The target is an HTH-type transcriptional activator from Bacillales.

Target sequence: MESSCQVDTALEILVGKWKHKILFQLINHDVMRFNELKRSIPGITQKMLTSQLRELEQNDIIQRQVYPQIPPKVEYSMTPYGESLKPLLDAMHSWGSNHIKHLDQLFPQTNEQ

Starting minibinder sequence: SPEAAIAAIPSMNQAELIERSLNGVMYLHMLLEDDPDNADLSRVNRRYQEALARAEAGDTSPALKARVREILKDYVRVMRKRAQ

Backbone model:
Amino acid sequence: MESSCQVDTALEILVGKWKHKILFQLINHDVMRFNELKRSIPGITQKMLTSQLRELEQNDIIQRQVYPQIPPKVEYSMTPYGESLKPLLDAMHSWGSNHIKHLDQLFPQTNEQ
Amino acid sequence: SPEAAIAAIPSMNQAELIERSLNGVMYLHMLLEDDPDNADLSRVNRRYQEALARAEAGDTSPALKARVREILKDYVRVMRKRAQ
Repeated sequence: MESSCQVDTALEILVGKWKHKILFQLINHDVMRFNELKRSIPGITQKMLTSQLRELEQNDIIQRQVYPQIPPKVEYSMTPYGESLKPLLDAMHSWGSNHIKHLDQLFPQTNEQ
Repeated sequence: SPEAAIAAIPSMNQAELIERSLNGVMYLHMLLEDDPDNADLSRVNRRYQEALARAEAGDTSPALKARVREILKDYVRVMRKRAQ
């Protein structure tokens, strides 16, 4: 009920294959168009990217800009609030990298790539 | 303007056809999330999806461009109808 409940809230935003990849792209590139995001995330479908972006927008993590083209062009960026996730995402990335190295030391199965 | 957007289609390269069709797919998809039973939105969305698939496969033919032109006209009619 205590700190583990707050961790659950953060995990609800970040769980899945795609949200962290989307967020890293937007953090690193400031503003991205939909097709740029799709190309930068191998394997994501346009339907899945649309759904993930909608969810992140609904949580005020990202924002969209709609340009008056016909049909409209939609671009995405982090909100100021969403930028507060960067230290967390960086920490998760660092821990994951160290964990892989730790497992490689414990279980040296291959000496290949 | 709609007229300017229609006039630009014959000169589009593959990347521009992909981008324009994808913008259509995405925008109609967003509208359909709020209005899921709208047959006009569904039709225009499907037509953009078909055009997108052809453009992604390398099609830059006058035939595809004529199709994209007709889809854009359909889009404009649907948007004007919804605004009433």

Every structure and binding outcome described here is a computed prediction, and none has been measured.

The first round puts tyrosine in place of binder Leu72 and phenylalanine in place of Tyr75. In our computational screen, the pair is predicted to weaken binding greatly. Both original residues lie in helix 4 and rest against target Ile70, with Tyr75 also covering Pro71. The variant cannot be placed reliably on the target, so its contacts are unknown. The starting design remains the parent, the best design so far and the basis of the next round.

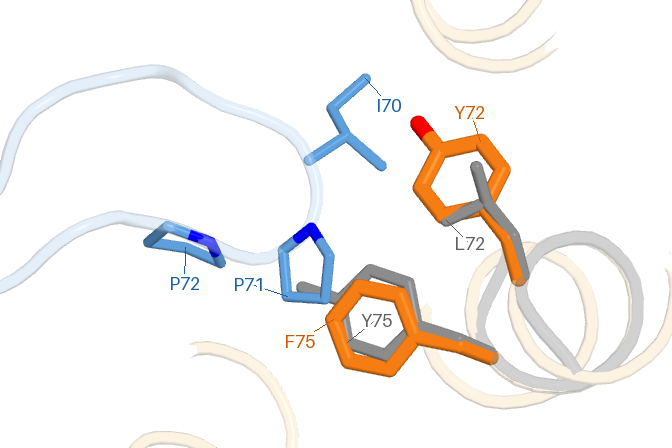
Tyrosine in place of Leu72 and phenylalanine in place of Tyr75, overlaid on the parent's pose near target Ile70, Pro71 and Pro72, with old side chains gray, new ones orange and target residues blue. These views use one predicted model apiece and draw its polar contacts as dashes; a bond that most other predictions lack is treated as absent in the text.

Round two tests phenylalanine in place of binder Leu72 alone. Predicted affinity, with the parent as reference, decreases. A rigid ring may fit beside target Ile70 less comfortably than leucine does, although without a dependable model of the complex this is conjecture. Leucine stays.

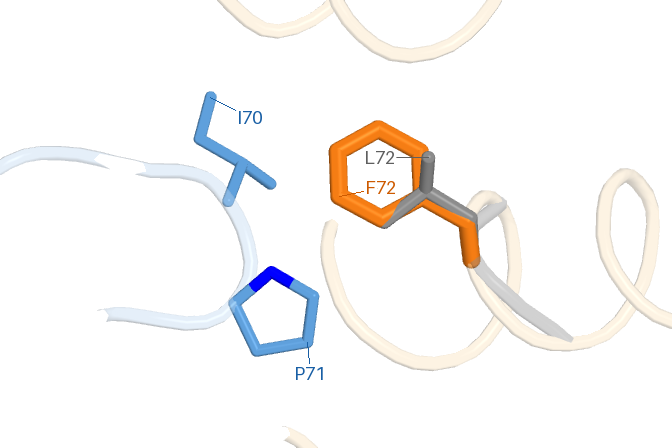
Phenylalanine in place of Leu72, overlaid on the parent's pose near target Ile70 and Pro71.

Threonine in place of binder Asp34, with isoleucine in place of Tyr75, is likely a major setback. In the parent, Asp34 of helix 2 only grazes target Arg54, while Tyr75 lies against target Ile70 and Pro71. Both newcomers branch close to the backbone, which helices tend to disfavor, but no trustworthy pose emerges to explain the loss. Neither is kept.

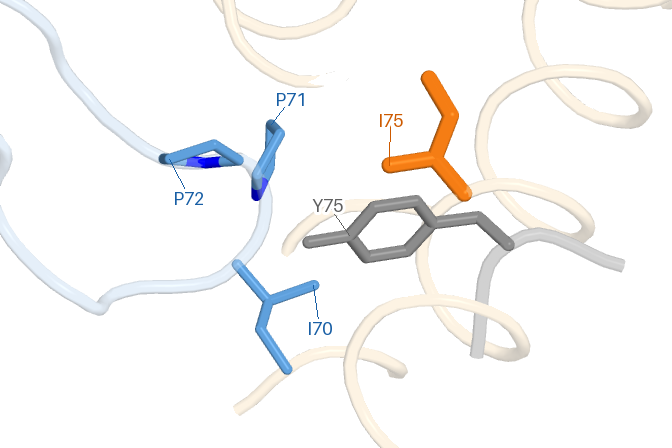
Isoleucine in place of Tyr75, with target Ile70, Pro71 and Pro72.

In round four, methionine in place of binder Tyr48 is predicted to leave binding essentially unchanged. From helix 3, methionine meets target Pro71 as tyrosine does, and binder Leu72 now reaches that proline too. The position appears to need nonpolar surface more than an aromatic ring. With no clear gain, the parent stands.

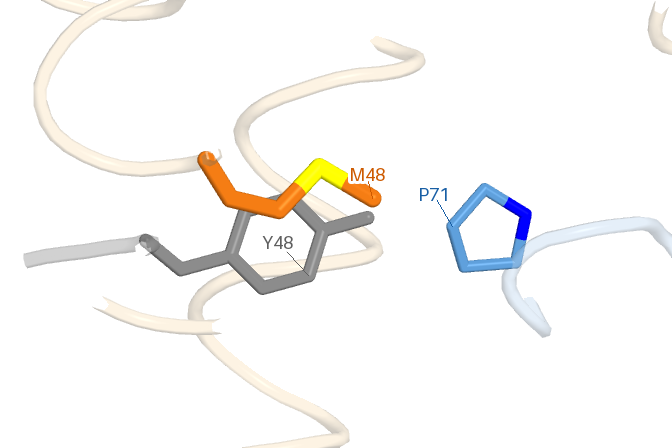
Methionine in place of Tyr48, beside target Pro71.

Following leucine in place of binder Met26 and lysine in place of Tyr75, modelled affinity decreases sharply. The parent sets Met26, in helix 2, against target Phe34, and Tyr75 against target Ile70 and Pro71. A charge could be costly at that nonpolar loop, but the variant's placement is too uncertain to show either new contact, and both replacements are dropped.

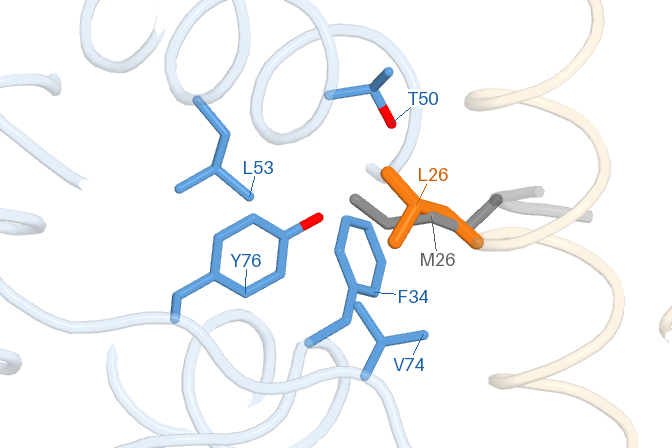
Leucine in place of Met26, with target Phe34, Thr50, Leu53, Val74 and Tyr76.

Aspartate in place of binder Met26, with glutamine in place of Pro62, is likely a large improvement. Position 26 trades its packing against target Phe34 for a salt bridge to target Arg33. Its neighbors gain as well: binder Leu22 meets that arginine, Asn23 hydrogen bonds to the backbone of target Pro71, and Tyr27 reaches target Val74. Binder Leu72 and Tyr75, meanwhile, release target Ile70.

The charge pair plausibly helps seat helix 2. Position 62 has no lasting target contact before or after, yet removing a proline could steady helix 4, so the credit cannot be divided. Both replacements pass into the new parent.

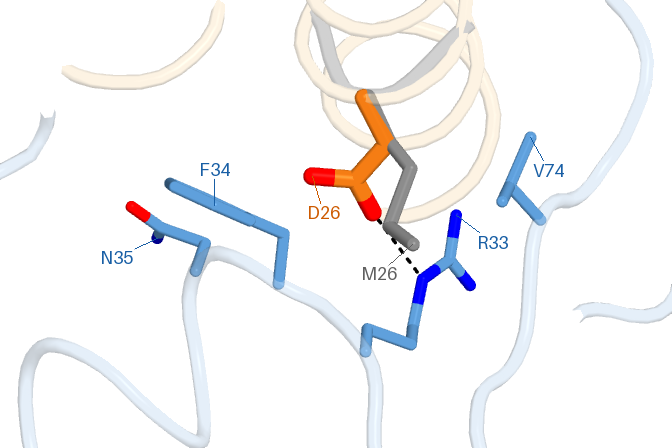
Aspartate in place of Met26, with the old binder overlaid on the new pose near target Arg33, Phe34, Asn35 and Val74.

In round seven, glutamine in place of binder Leu22 and valine in place of Asn23 are predicted to weaken binding severely. Asn23 hydrogen bonds to target Arg33, Gln69 and the Pro71 backbone. Valine still touches target Pro71 and Lys73 but has no polar group to make those bonds, while Gln22 keeps target Asn35 and loses Arg33. The missing hydrogen bonds are a probable cause, though not an isolated one, and the parent is retained.

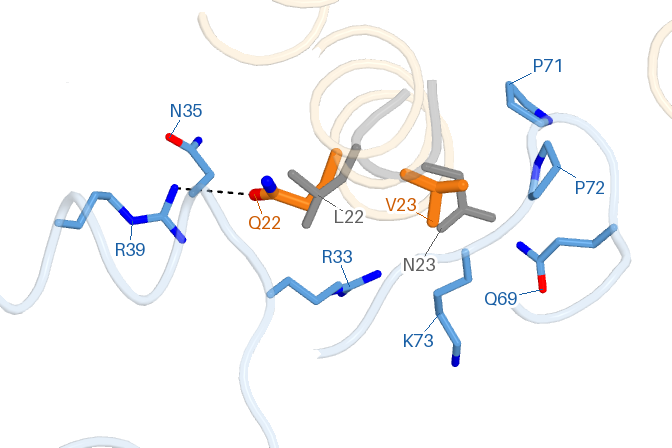
Glutamine in place of Leu22 and valine in place of Asn23, near target Arg33, Asn35, Gln69, Pro71 and Lys73.

With tyrosine in place of both Asp26 and Leu52 of the binder, computed affinity decreases. Tyr26 lies against target Phe34 and Asn35 but forfeits the salt bridge to Arg33, suggesting that packing does not repay the lost charge. Tyr52, in helix 3, remains at the fringe of the interface, like the leucine before it. The pair is discarded.

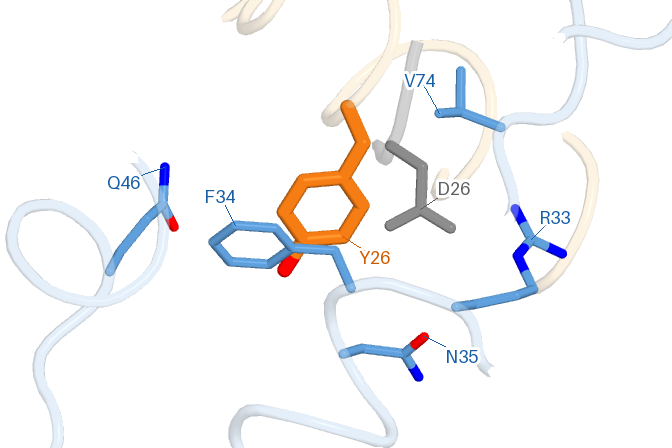
Tyrosine in place of Asp26, with target Arg33, Phe34, Asn35, Gln46 and Val74.

Phenylalanine in place of binder Glu33, with glutamine in place of Leu52, is likely a wash. Glu33, in helix 2, forms salt bridges with target Arg54 and Arg64, whereas the ring spreads over target Thr50, Ser51 and Arg54. Gln52 merely brushes target Arg39. Among other shifts, the backbone of binder Met30 gains a hydrogen bond to target Arg54, and binder Glu19 loses its salt bridge to target Arg33. Gains and losses seem to cancel, and the parent continues.

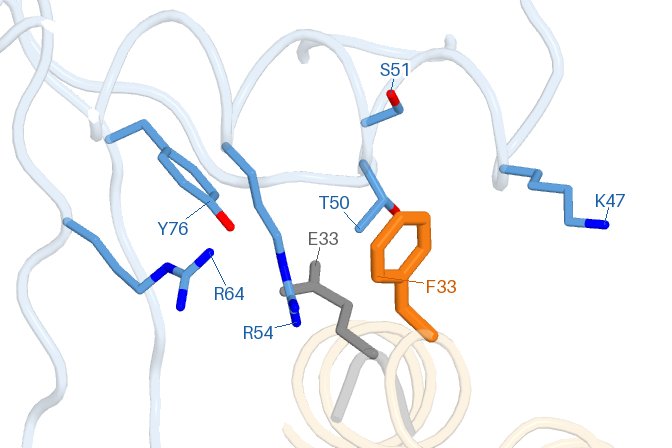
Phenylalanine in place of Glu33, near target Thr50, Ser51, Arg54 and Arg64.

In round ten, threonine in place of binder Asp26 and tyrosine in place of Glu56 are predicted to weaken binding. Thr26 rests on target Phe34 instead of pairing with Arg33. In helix 3, Tyr56 hydrogen bonds to target Asn35 where glutamate had paired with Arg39. These target arginines appear to favor acidic partners, although either loss could dominate. Both acids stay.

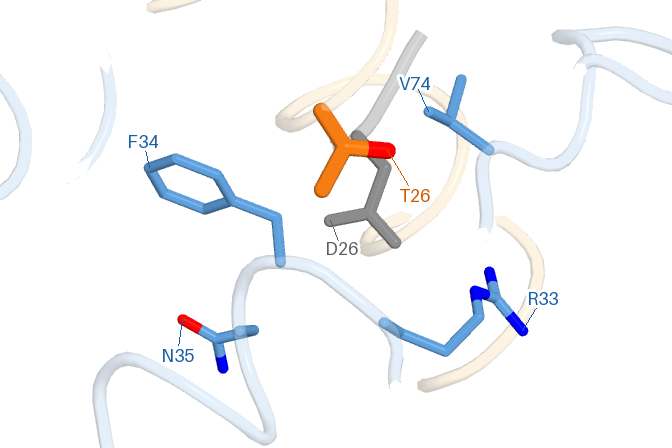
Threonine in place of Asp26, with target Arg33, Phe34, Asn35 and Val74.

Following proline in place of binder Asp34, expected affinity falls steeply. In the present parent, this aspartate forms a salt bridge with target Arg54. Proline removes the charge and lacks the backbone amide hydrogen that helices rely on. Either could matter, since no reliable bound arrangement is found, and the replacement is rejected.

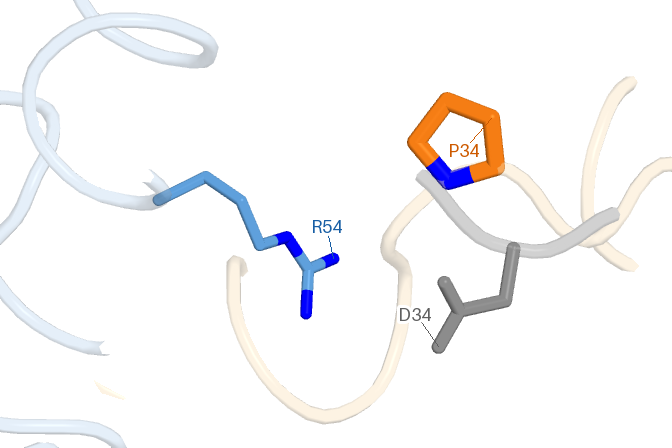
Proline in place of Asp34, overlaid on the parent's pose beside target Arg54.

Phenylalanine in place of binder Arg20, with tyrosine in place of Gly24, is likely a serious setback. Arg20 hydrogen bonds to the backbone of target Ile70 and leans on Pro71, which phenylalanine hardly reaches. Tyr24 presses on that proline where glycine only skims it, but binder Asn23 loses its hydrogen bonds to target Gln69 and the Pro71 backbone. Added bulk may hold the target loop away from helix 2. The parent is unchanged.

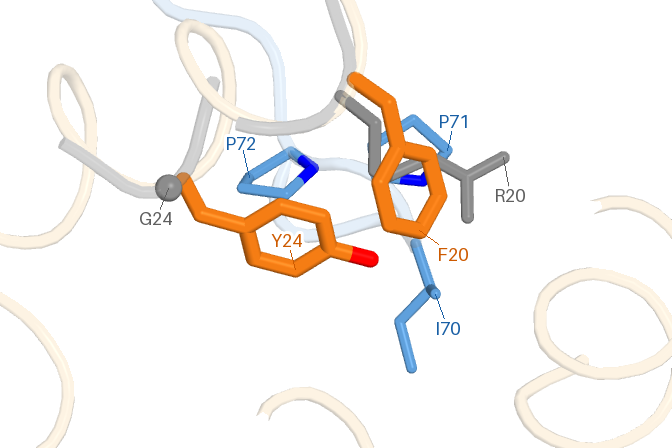
Phenylalanine in place of Arg20 and tyrosine in place of Gly24, with the old binder overlaid on the new pose near target Ile70, Pro71 and Pro72.

In round thirteen, tyrosine in place of binder Leu22 and methionine in place of Tyr27 are predicted to weaken binding greatly. Tyr22 preserves leucine's contacts with target Arg33 and Asn35, adds Glu36 and hydrogen bonds to Arg39. Met27 holds target Pro72 but loses Val74. The ring at position 27 may matter, though the contacts do not readily explain so large a drop. Neither replacement survives.

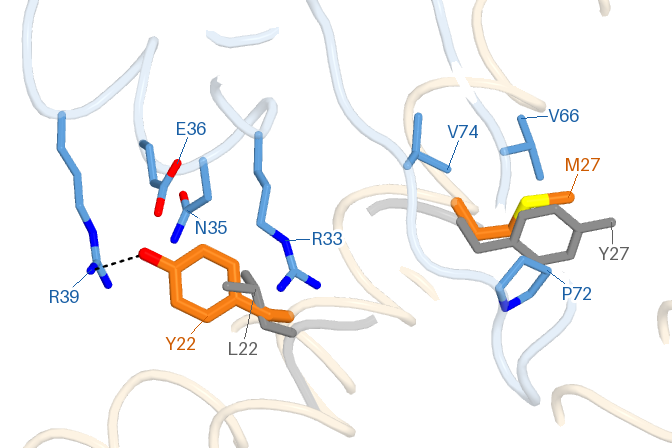
Tyrosine in place of Leu22 and methionine in place of Tyr27, near target Arg33, Asn35, Glu36, Arg39, Pro72 and Val74.

With proline in place of binder Gly24 and leucine in place of Val68, modelled affinity decreases sharply. Position 68, in helix 4, makes no consistent target contact in either form. Pro24 settles against target Pro71, while binder Asn23 loses its packing and hydrogen bond there, along with its bond to target Gln69. As with tyrosine, filling position 24 seems to dislodge the asparagine, and proline may also distort helix 2. Both replacements are set aside.

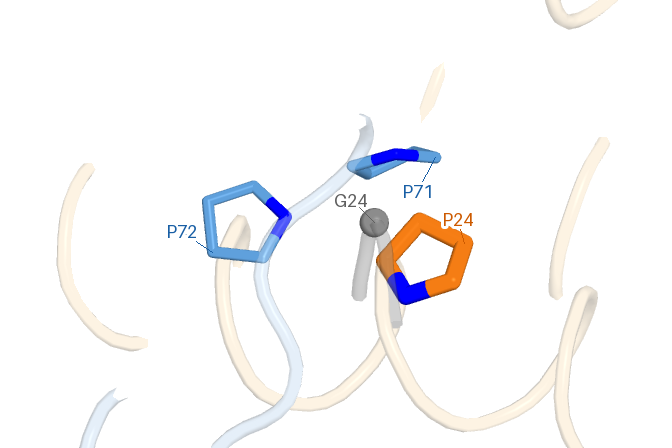
Proline in place of Gly24, with target Pro71 and Pro72.

Glutamine in place of binder Asn45 is likely an improvement. Neither side chain at this helix 3 position steadily touches the target, so the contacts do not explain the gain. Glutamine generally suits helices better than asparagine and may stabilize the binder's own fold. This variant becomes the parent.

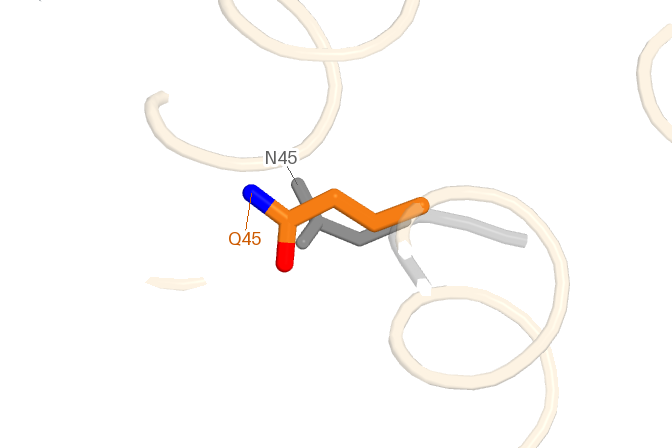
Glutamine in place of Asn45, with no target residue near enough to draw.

In round sixteen, lysine in place of both Arg20 and Glu56 of the binder is predicted to leave binding about the same. Arg20 only skims the target loop in this parent, whereas Lys20 hydrogen bonds to the backbone of target Ile70 and rests on Pro71. Lys56 turns the salt bridge with target Arg39 into a meeting of like charges, and binder Asp26 loses a hydrogen bond to the backbone of target Asn35. The effects may offset each other, and the parent stays.

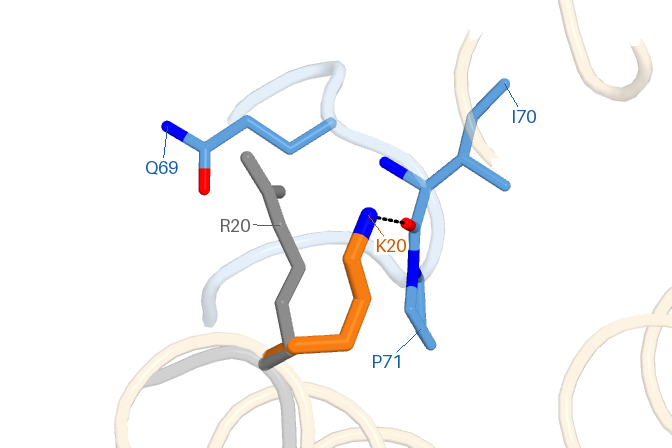
Lysine in place of Arg20, with target Gln69, Ile70 and Pro71.

Following arginine in place of binder Tyr75, predicted affinity decreases. Tyrosine covers both target Ile70 and Pro71 in this parent, but arginine retains only the proline. A flexible, charged side chain presumably matches this nonpolar patch less well than a broad ring, and tyrosine is kept.

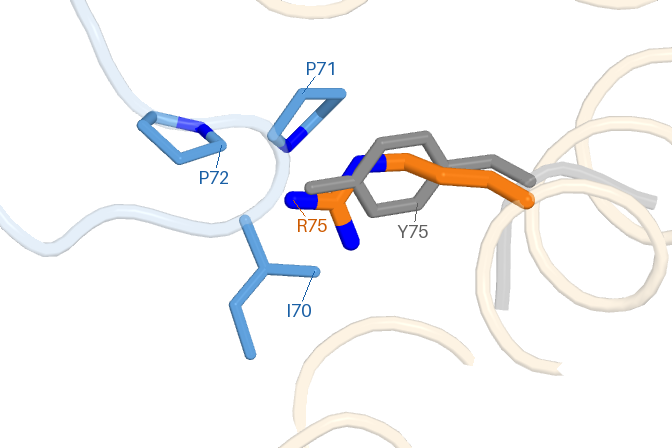
Arginine in place of Tyr75, with target Ile70, Pro71 and Pro72.

Valine in place of both Arg20 and Tyr75 of the binder is likely a setback. Val20 sits against target Pro71, but the short Val75 scarcely reaches it and loses Ile70. Binder Asn23 gives up its bond to target Gln69, and Tyr27 its contact with target Val74. New packing by binder His29, Leu72 and Met79 apparently fails to compensate, and the variant is not adopted.

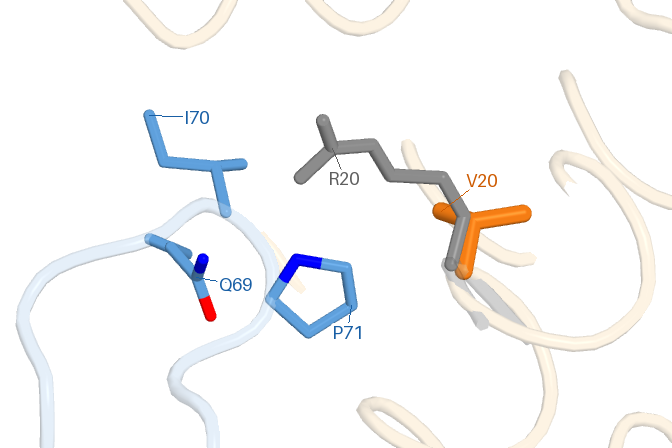
Valine in place of Arg20, with target Gln69, Ile70 and Pro71.

The best design overall carries aspartate in place of Met26, glutamine in place of Asn45 and glutamine in place of Pro62. It is predicted to bind far better than the starting design, with a confidently modelled interface.

Final sequence: SPEAAIAAIPSMNQAELIERSLNGVDYLHMLLEDDPDNADLSRVQRRYQEALARAEAGDTSQALKARVREILKDYVRVMRKRAQ

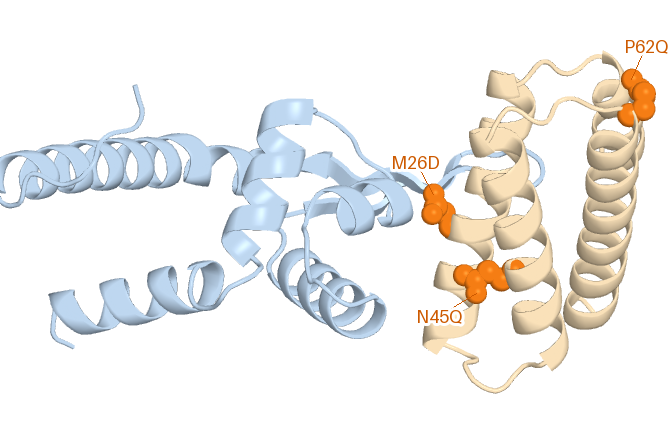
The whole final complex, with the target pale blue, the binder pale orange and side chains that differ from the start as orange spheres.

Against this target, the predictions favor an interface carried by helix 2, with acids facing the target's arginines. Binder Glu19 and Asp26 pair with target Arg33, binder Glu33 and Asp34 with target Arg54, and Glu56 of helix 3 with target Arg39. Aspartate at position 26 is the best supported of these, although never tested alone, while position 33 can apparently accept an aromatic ring. Binder Leu22, His29 and Met30 supply packing along the same helix.

Around the target loop from Gln69 to Pro72, the models favor a hydrogen-bonding amide at binder position 23, glycine beside it at 24, and tyrosines at 27 and 75. Position 48 accepts tyrosine or methionine. Away from the interface, glutamine is preferred to asparagine at 45, and possibly to proline at 62.

The predictions disfavor proline in helix 2, bulk at position 24, aromatic rings at 72, and charged or short side chains at 75, though much of this evidence comes from paired replacements. They also suggest that an added contact is worth little when it disturbs the hydrogen bonds of binder Asn23.